# Mutating a minibinder against Enterococcus TnpV

The target is the TnpV protein of Enterococcus.

Target sequence: MLELLSLKCLRKCCNISTRFTKNYKKRRKKIMNTPLLQMSNQKEFDQPLQDYGMIAKEYLKENYPFQYTNLMTEGDLMKYLHNLQECAINQEMNLEQQALKVNPYPNTENSLQLANHLKVIQSQVMEQVILEIQSQIDNP

Starting binder sequence: MSPLRQRRLNKAVDVFFAEVEALPDTQGSLESLEDIAGKLLPYARHAPEEDYQRLLSLAARIFRAARSGNASPEEVREIKEELKDIMRSLKG

Here is the predicted structure of the unmutated complex.
């Protein structure tokens, strides 16, 4: 069901891998002391990764160790992963709303039925978002 | 709740809070209140259990009131105020 919502949506909403690929190439052409990254966000990228960020980190490290090491050496790994995590959370929200339009909450006064419906939706959405994260890493 | 989810929730709350305040205290507003509560539930599932359970209970109440067709202005007002109170708690 949710697989029909398309892996294309995360790529379109986020466009994260194209931006980082461009910035990486431009950074190599510029003076090494010129900050390409906004320094005001450095402490934000030092924060621990959450669910989707850790999933992305493990997938990138296991499947693309050269790219992983290259991002690490250039100091871009955590910025890349945090941006991908943010896009993943935004996509999760989009897919949840779309899924709830297709499968609305049941007409019920029973809050357990509402909670169970939501649990199923969010599990299916999480599976789809993980596939989109992997696809984004596979096809930057 | 992750900081990223909290940031997105706070942005959504600002929009929904204004929408709830703009709704009249009438039966016709219950469809909109139902929609707002339903959109908040996915965020609230990542929030403290108290806030999630409050919103679940309120959502069930809104579904009942909307189907009754005869909710009083006082009940709609009570629902609006409870929803706003939950939204305040979700931000903080």
């Amino acid at each position: 069901m949710l697989e029909l919502l398309s892996l294309k949506c995360l790529r379109k909403c986020c466009n994260i891998s194209t931006r980082f690929t461009k910035n990486y190439k431009k950074r190599r052409k510029k003076i090494m002391n010129t900050p390409l990254l906004q320094m005001s966000n450095q402490k934000e990228f030092d924060q621990p990764l959450q669910d989707y960020g850790m999933i992305a980190k493990e997938y990138l490290k296991e499947n693309y160790p050269f790219q992983y090491t290259n991002l690490m050496t250039e100091g871009d790994l955590m910025k890349y992963l945090h941006n991908l995590q943010e896009c993943a959370i935004n996509q999760e929200m989009n897919l949840e709303q779309q899924a709830l339009k297709v499968n609305p909450y049941p007409n019920t006064e029973n809050s357990l039925q509402l909670a169970n419906h939501l649990k199923v939706i969010q599990s299916q959405v999480m599976e789809q978002v993980i596939l989109e994260i992997q696809s984004q890493i596979d096809n930057p | 709740m992750s900081p990223l989810r909290q940031r997105r929730l706070n942005k959504a709350v600002d929009v929904f809070f204004a929408e709830v305040e703009a709704l009249p205290d009438t039966q016709g507003s219950l469809e909109s209140l139902e929609d707002i509560a339903g959109k908040l539930l996915p965020y609230a599932r990542h929030a403290p259990e108290e806030d999630y359970q409050r919103l679940l209970s309120l959502a069930a109440r809104i579904f009942r009131a909307a189907r009754s067709g005869n909710a009083s202005p006082e009940e709609v007002r009570e629902i609006k105020e409870e929803l706003k109170d939950i939204m305040r708690s979700l931000k903080g």

All structures and binding effects described here come from computation, and none has been measured.

## P42W/Y43R/A60S

If P42W/Y43R/A60S were the only difference from the starting design, would predicted binding stay the same? No, it would fall sharply.

The binder's P42, in helix 2, rests on target L118 and hydrogen-bonds through its backbone to Q122. Its neighbor Y43 touches target M93, and A60, in helix 3, touches target E109. The candidate has no reliable modelled pose. A bulky tryptophan may not fit the proline's place, but any of the mutations could be responsible.

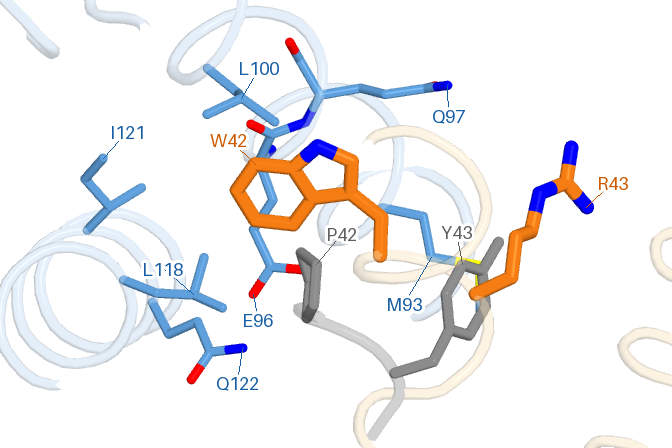
P42W and Y43R near target M93, L118 and Q122, with old side chains gray, new ones orange and target residues blue. In every panel, a dashed line is a polar contact in that particular model; the text goes by what most predictions agree on, which may be fewer bonds.

## L4G/G38P/A59P

Is the L4G/G38P/A59P candidate predicted to bind worse than the current lead, still the starting design? Yes, much worse.

Glycine removes the helix 1 side chain that lies against target E86 and I89. The prolines replace G38, whose backbone hydrogen-bonds to target Y105, and A59, which grazes target L114. No dependable pose emerges, perhaps because prolines at these sites distort helices 2 and 3.

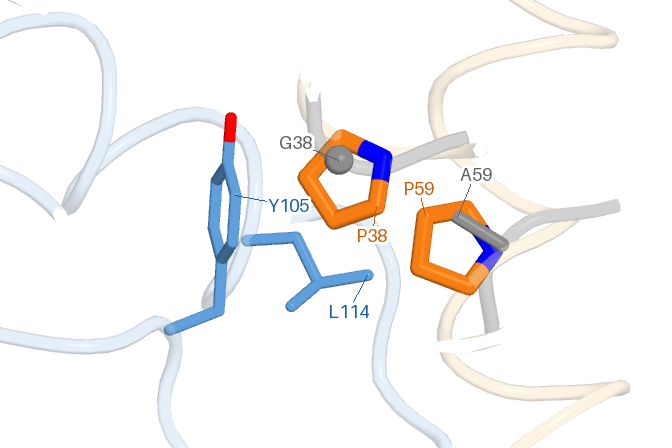
G38P and A59P laid onto the earlier design's pose, beside target Y105 and L114.

## R5F

Is the R5F candidate a weaker or stronger partner for the target? Far weaker, the prediction suggests.

In helix 1, R5 lies along target I89 and forms a salt bridge with E92. Phenylalanine is hydrophobic enough for the first role but has no charge for the second. This mutation alone leaves the pose uncertain, suggesting that the site needs arginine's charge, its flexible reach or both.

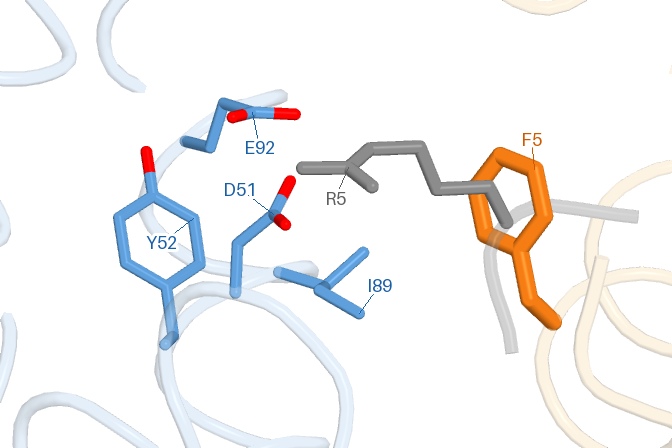
R5F laid onto the earlier design's pose, near target D51, I89 and E92.

## R8K/K39L/R67H

Which is predicted to bind more tightly, the R8K/K39L/R67H candidate or the current lead? Neither; they look about equal, and the lead stays.

Lysine at binder position 8 preserves the hydrogen bond to target N90 and the contact with M93. Position 39 makes no lasting contact as either residue. H67 gives up the arginine's contact with target N107, while the binder's F63 shifts from target Y105 and L114 to N107, T108 and E109. These gains and losses may cancel.

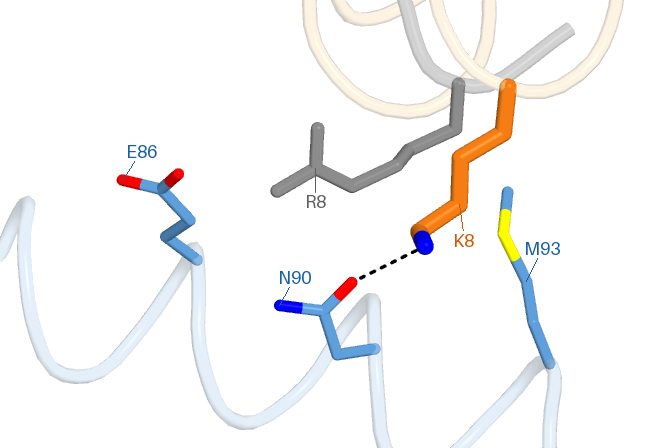
R8K beside target E86, N90 and M93.

## R45A

Would predicted binding be unchanged if R45A were the only mutation? No, it would increase, and this candidate becomes the current lead.

From helix 2, R45 lies against target L118, K119 and Q122 and hydrogen-bonds to Q122. Alanine only brushes L118 and Q122, and the binder's F63 also loses touch with target Y105. The contacts therefore do not explain the gain. One possibility is that a positive arginine is unwelcome beside the target's positive K119.

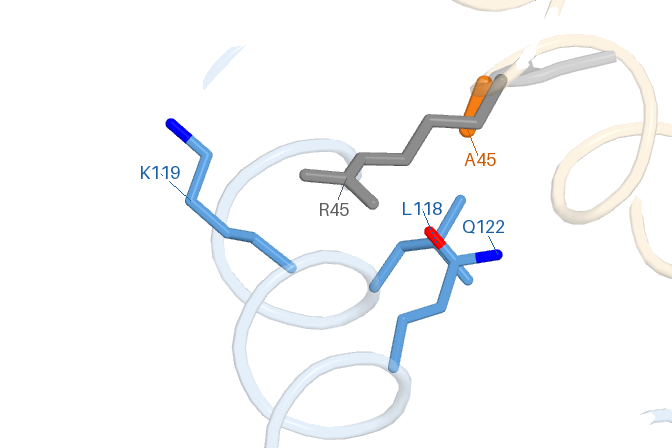
R45A facing target L118, K119 and Q122.

## A60L

Does the A60L candidate bind worse than the current lead in the model? Yes, by a wide margin.

The binder's A60 sits against target E109 and S111. Leucine keeps both contacts and adds T108 and L114, but the binder's R64 no longer rests on E109. The larger side chain probably crowds this largely polar stretch of the target, so touching more residues need not mean fitting better.

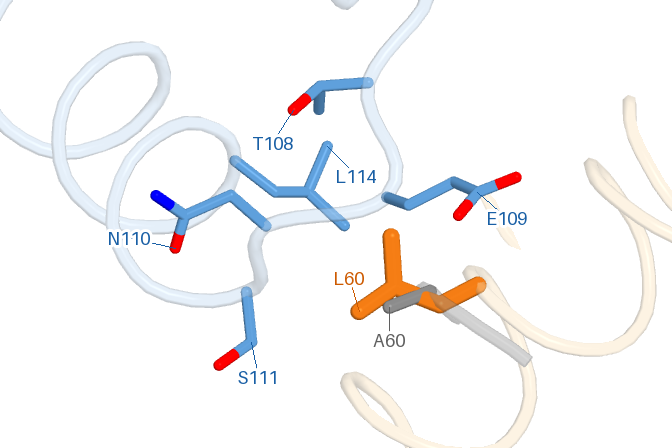
A60L among target T108, E109, S111 and L114.

## L56Y/A60G/F63R

Does L56Y/A60G/F63R make a weaker or stronger partner? A much weaker one, by prediction.

All three sites lie on the binder's helix 3. L56 meets target L114 and A115, A60 meets E109 and S111, and F63 meets N107 and L114. The candidate cannot be placed with confidence. A larger ring and a new charge may spoil the hydrophobic fit around L114, while glycine may loosen the helix.

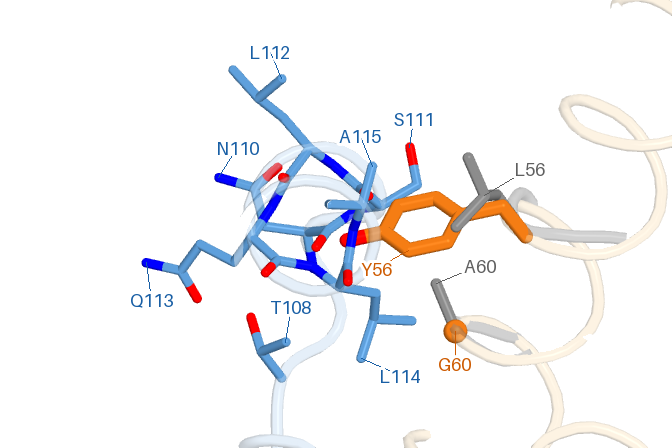
L56Y and A60G laid onto the earlier design's pose, near target S111, L114 and A115.

## L4P/R8K/R64K

Between the L4P/R8K/R64K candidate and the current lead, which has the tighter predicted binding? The candidate, which takes over as lead with all three mutations.

P4 touches target E86 and I89 as leucine did, and proline is often tolerated near the start of a helix. K8 stays against target N90 and M93, though without the hydrogen bond, and K64 stays against E109. The binder's R7 gains a salt bridge to target E86. That pairing may help, but no single mutation can be credited.

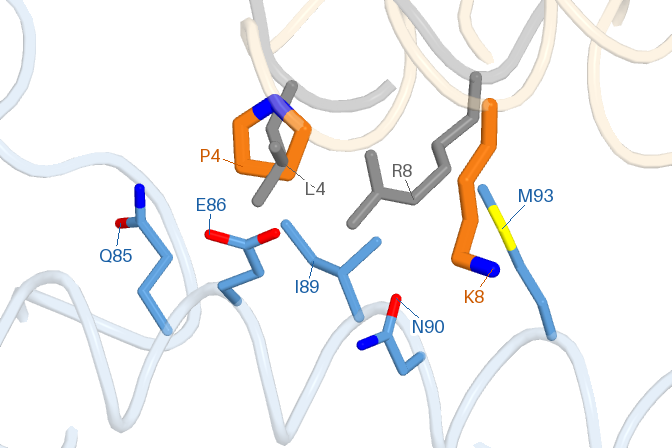
R8K and L4P near target E86, I89, N90 and M93.

## S2A/Y52M/A60L

With S2A/Y52M/A60L as the only difference from the current lead, would predicted binding hold steady? No, it would drop steeply.

The binder's S2, in the opening loop, touches target Q50, and Y52, in helix 3, lies on target L118. The mutations remove a hydroxyl and an aromatic ring, and again enlarge A60 beside target E109 and S111. No trustworthy pose results. A60L is costly by itself and may be explanation enough.

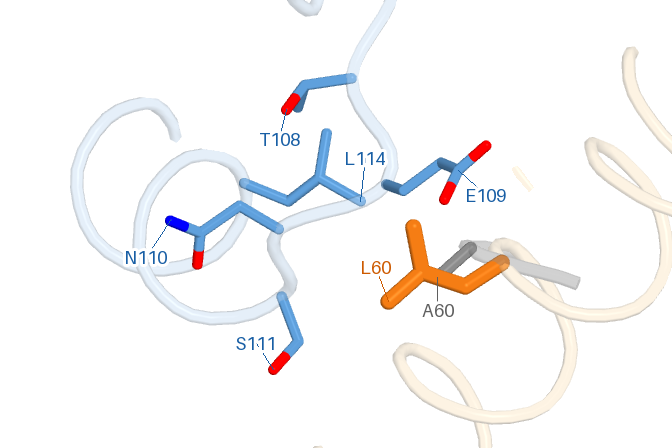
A60L near target E109, S111 and L114.

## L41T/P42L/K64Q

Is the L41T/P42L/K64Q candidate expected to be a poorer binder than the current lead? Yes, far poorer.

Threonine shortens the side chain resting on target Y105, leucine replaces the proline at target L118 and Q122, and glutamine removes a positive charge beside target E109. The model settles on no clear pose. As with P42W, the close fit of helix 2 may be disturbed, though neither candidate isolates position 42.

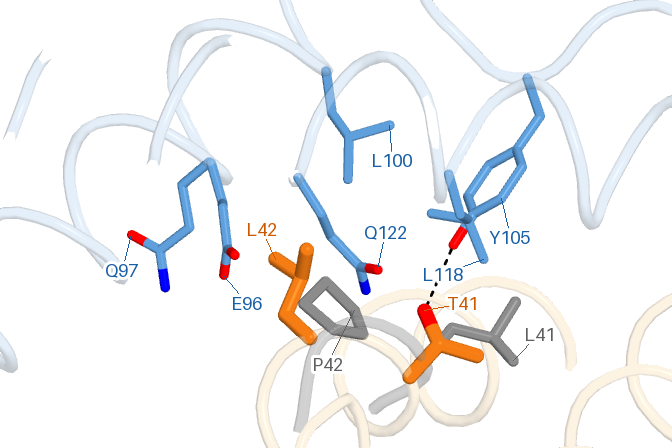
P42L and L41T near target Y105, L118 and Q122.

## R7G/F63V/R67Y

Would R7G/F63V/R67Y give the target a weaker or stronger partner? Much weaker, it appears from the model.

Glycine removes the binder's salt bridge from R7 to target E86. Valine shrinks F63, which covers target N107 and L114, and tyrosine replaces an arginine that only skims N107. The pose becomes unreliable, plausibly because helices 1 and 3 lose support together.

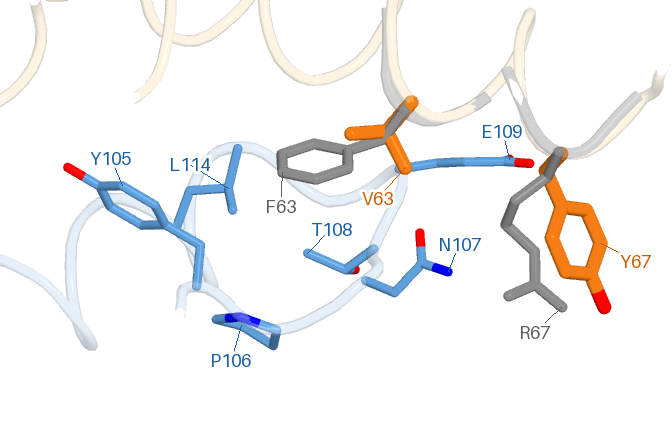
R67Y and F63V laid onto the earlier design's pose, near target N107, E109 and L114.

## R5A/A60F/F63G

Compare the R5A/A60F/F63G candidate with the current lead: which is predicted to hold the target more tightly? The lead, by a long way.

Alanine cannot reproduce R5's salt bridge to target E92 or its reach across I89 and M93. F60 puts a large ring beside target E109 and S111, while G63 removes the ring lying on N107 and L114. No convincing pose remains. The single mutations at positions 5 and 60 suggest that either site could account for the loss.

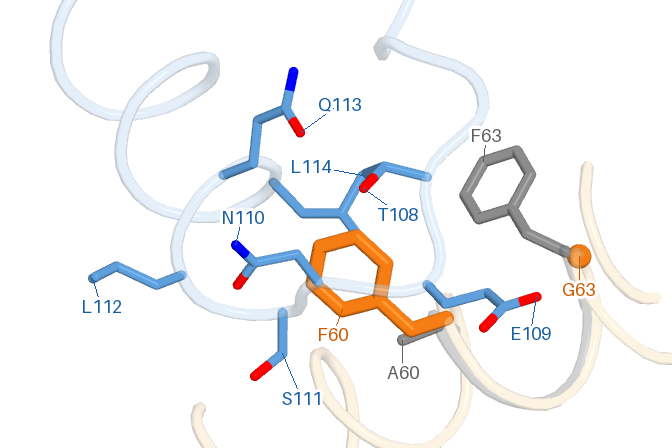
A60F and F63G laid onto the earlier design's pose, near target E109, S111 and L114.

## P4N/Y43P/A59L

If only P4N/Y43P/A59L separated a candidate from the current lead, would predicted binding be the same? No, it would rise, and all three mutations carry forward into a new lead.

The binder's N4 hydrogen-bonds to target E86 and still touches I89. P43 gives up the tyrosine's contact with target M93. Where A59 hardly reached target L114, leucine lies against both L114 and Y105, a natural hydrophobic match.

Elsewhere, K8 gains a salt bridge to target E86 and a contact with I89, L41 reaches target L118, and R5 leaves M93. Fuller hydrophobic packing and new polar bonds may both contribute, but their shares cannot be separated.

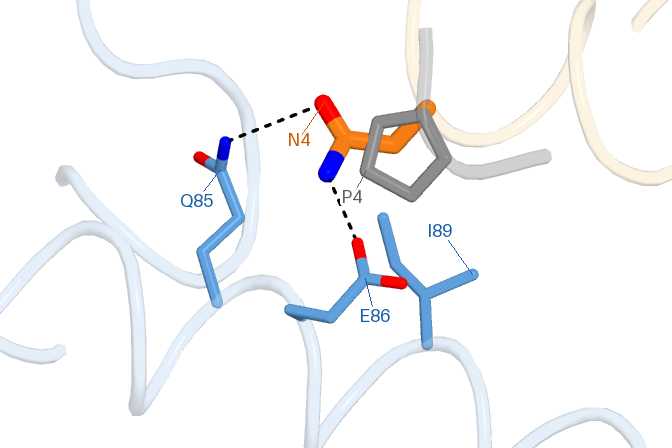
P4N beside target Q85, E86 and I89.

## N4Q

Is the N4Q candidate worse than the current lead at predicted binding? No, they are comparable, and N4 stays.

The longer glutamine lies against target Q85 and E86 and hydrogen-bonds to both, but loses asparagine's contact with I89. This looks like a roughly even exchange.

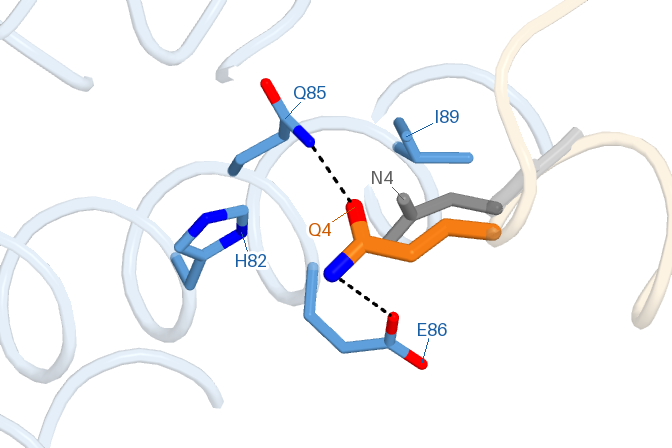
N4Q near target Q85, E86 and I89.

## K8L/L41G/R67V

Is the K8L/L41G/R67V candidate modelled as a weaker or stronger partner? Far weaker, it seems.

In the current lead, K8 pairs with target E86, hydrogen-bonds to N90 and lies across I89 and M93. L41 bridges target Y105 and L118. R67 now hydrogen-bonds to target N107, including its backbone, and forms a salt bridge with E109. Leucine and valine cannot make those polar bonds, and glycine has no side chain to pack, which together may explain the lack of a credible pose.

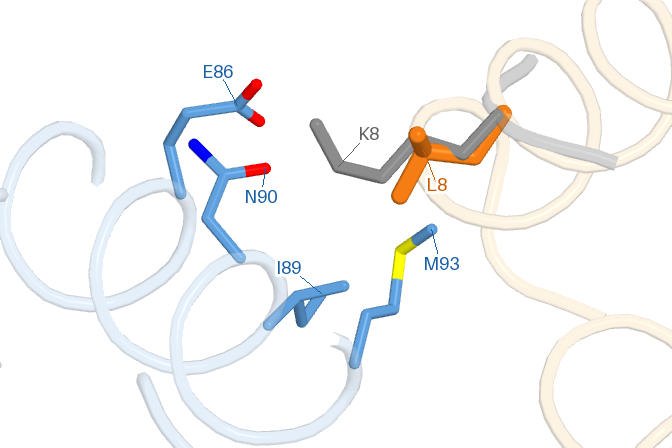
K8L laid onto the earlier design's pose, near target E86, I89, N90 and M93.

## N4H/P42H/A60N

Set the N4H/P42H/A60N candidate beside the current lead: which should bind more tightly? The prediction strongly favors the lead.

Histidines replace N4, at target E86 and I89, and P42, at target L118 and Q122. Asparagine enlarges A60 beside target E109 and S111. The resulting pose is uncertain. Since binder position 4 accepts several side chains, crowding at 42 or 60 is the likelier cause.

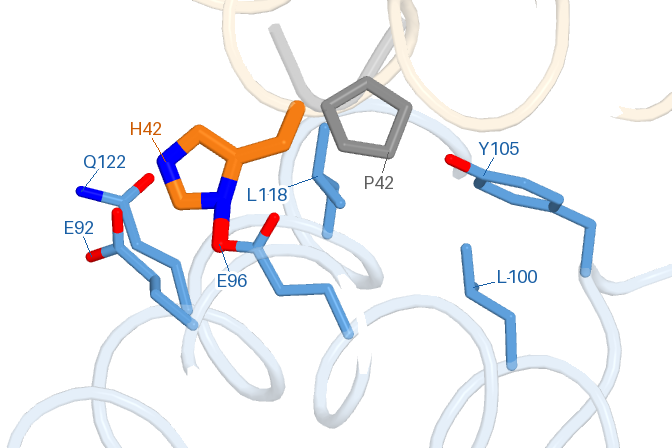
P42H near target L100, Y105, L118 and Q122.

## N4D

If N4D were the sole change to the current lead, would predicted binding remain the same? Yes, roughly, so the lead is kept.

Aspartate still touches target I89, but its hydrogen bond goes to Q85 in place of E86. A neutral amide suits a negative side chain better than another acid does, and the switch may be why the charge costs little.

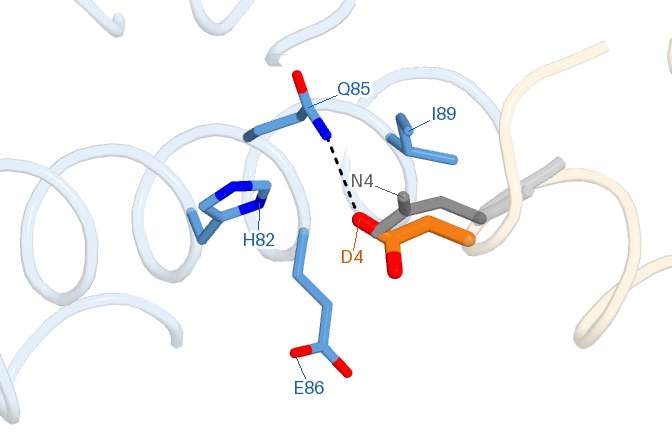
N4D near target Q85, E86 and I89.

## S2Y/K64R/R67F

Is the S2Y/K64R/R67F candidate predicted to bind less well than the current lead? Yes, far less well.

Tyrosine adds bulk where S2 touches target Q50, and phenylalanine cannot make R67's bonds to target N107 and E109. K64R restores the starting residue beside E109 and keeps the charge, so it is the least likely culprit. With no reliable pose, the effects of the two aromatic rings cannot be told apart.

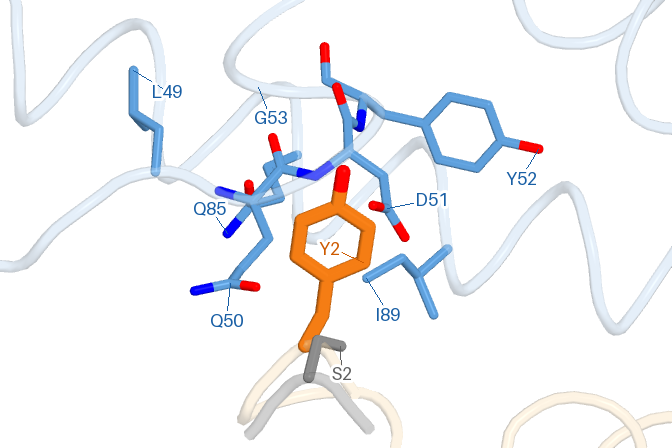
S2Y laid onto the earlier design's pose, near target Q50, D51 and Y52.

## What the target wants from a binder

The best design overall is the lead established by P4N/Y43P/A59L. It differs from the start by L4N/R8K/Y43P/R45A/A59L/R64K, has a confidently modelled interface and is predicted to bind far better.

Final binder sequence: MSPNRQRKLNKAVDVFFAEVEALPDTQGSLESLEDIAGKLLPPAAHAPEEDYQRLLSLLARIFKAARSGNASPEEVREIKEELKDIMRSLKG

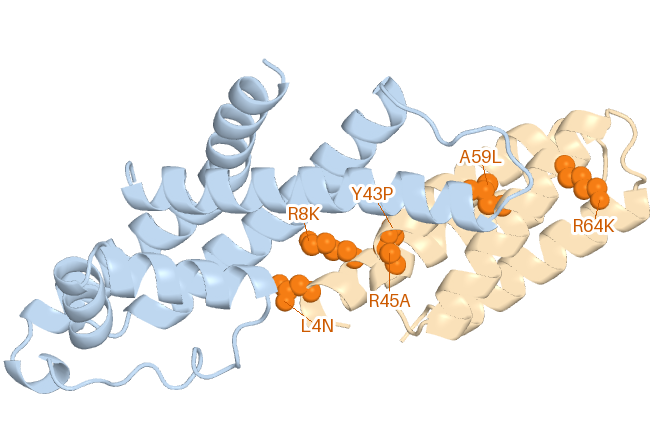
The whole final complex, with the target pale blue, the binder pale orange and side chains that differ from the start as orange spheres.

On binder helix 1, the predictions favor long, positive side chains. R5 pairs with target D51 and E92, R7 and K8 pair with E86, and R5 and K8 also lie on I89. Position 4 is more permissive, with asparagine, glutamine and aspartate faring about equally.

Around target Y105, L114 and L118, they favor a fitted hydrophobic surface made of the binder's L41, P42, Y52, L56, L59 and F63, with backbone hydrogen bonds from G38 to Y105 and from P42 to Q122. Alanine is preferred to arginine at position 45 and to leucine at 60. Near target N107 and E109, the best design places positive side chains at 64 and 67.

The clearest things to avoid are phenylalanine at binder position 5 and leucine at 60, each predicted to be very costly alone. Every candidate that replaces L41, P42 or F63 also fares much worse, but always alongside other mutations, so the case for keeping those residues is less direct.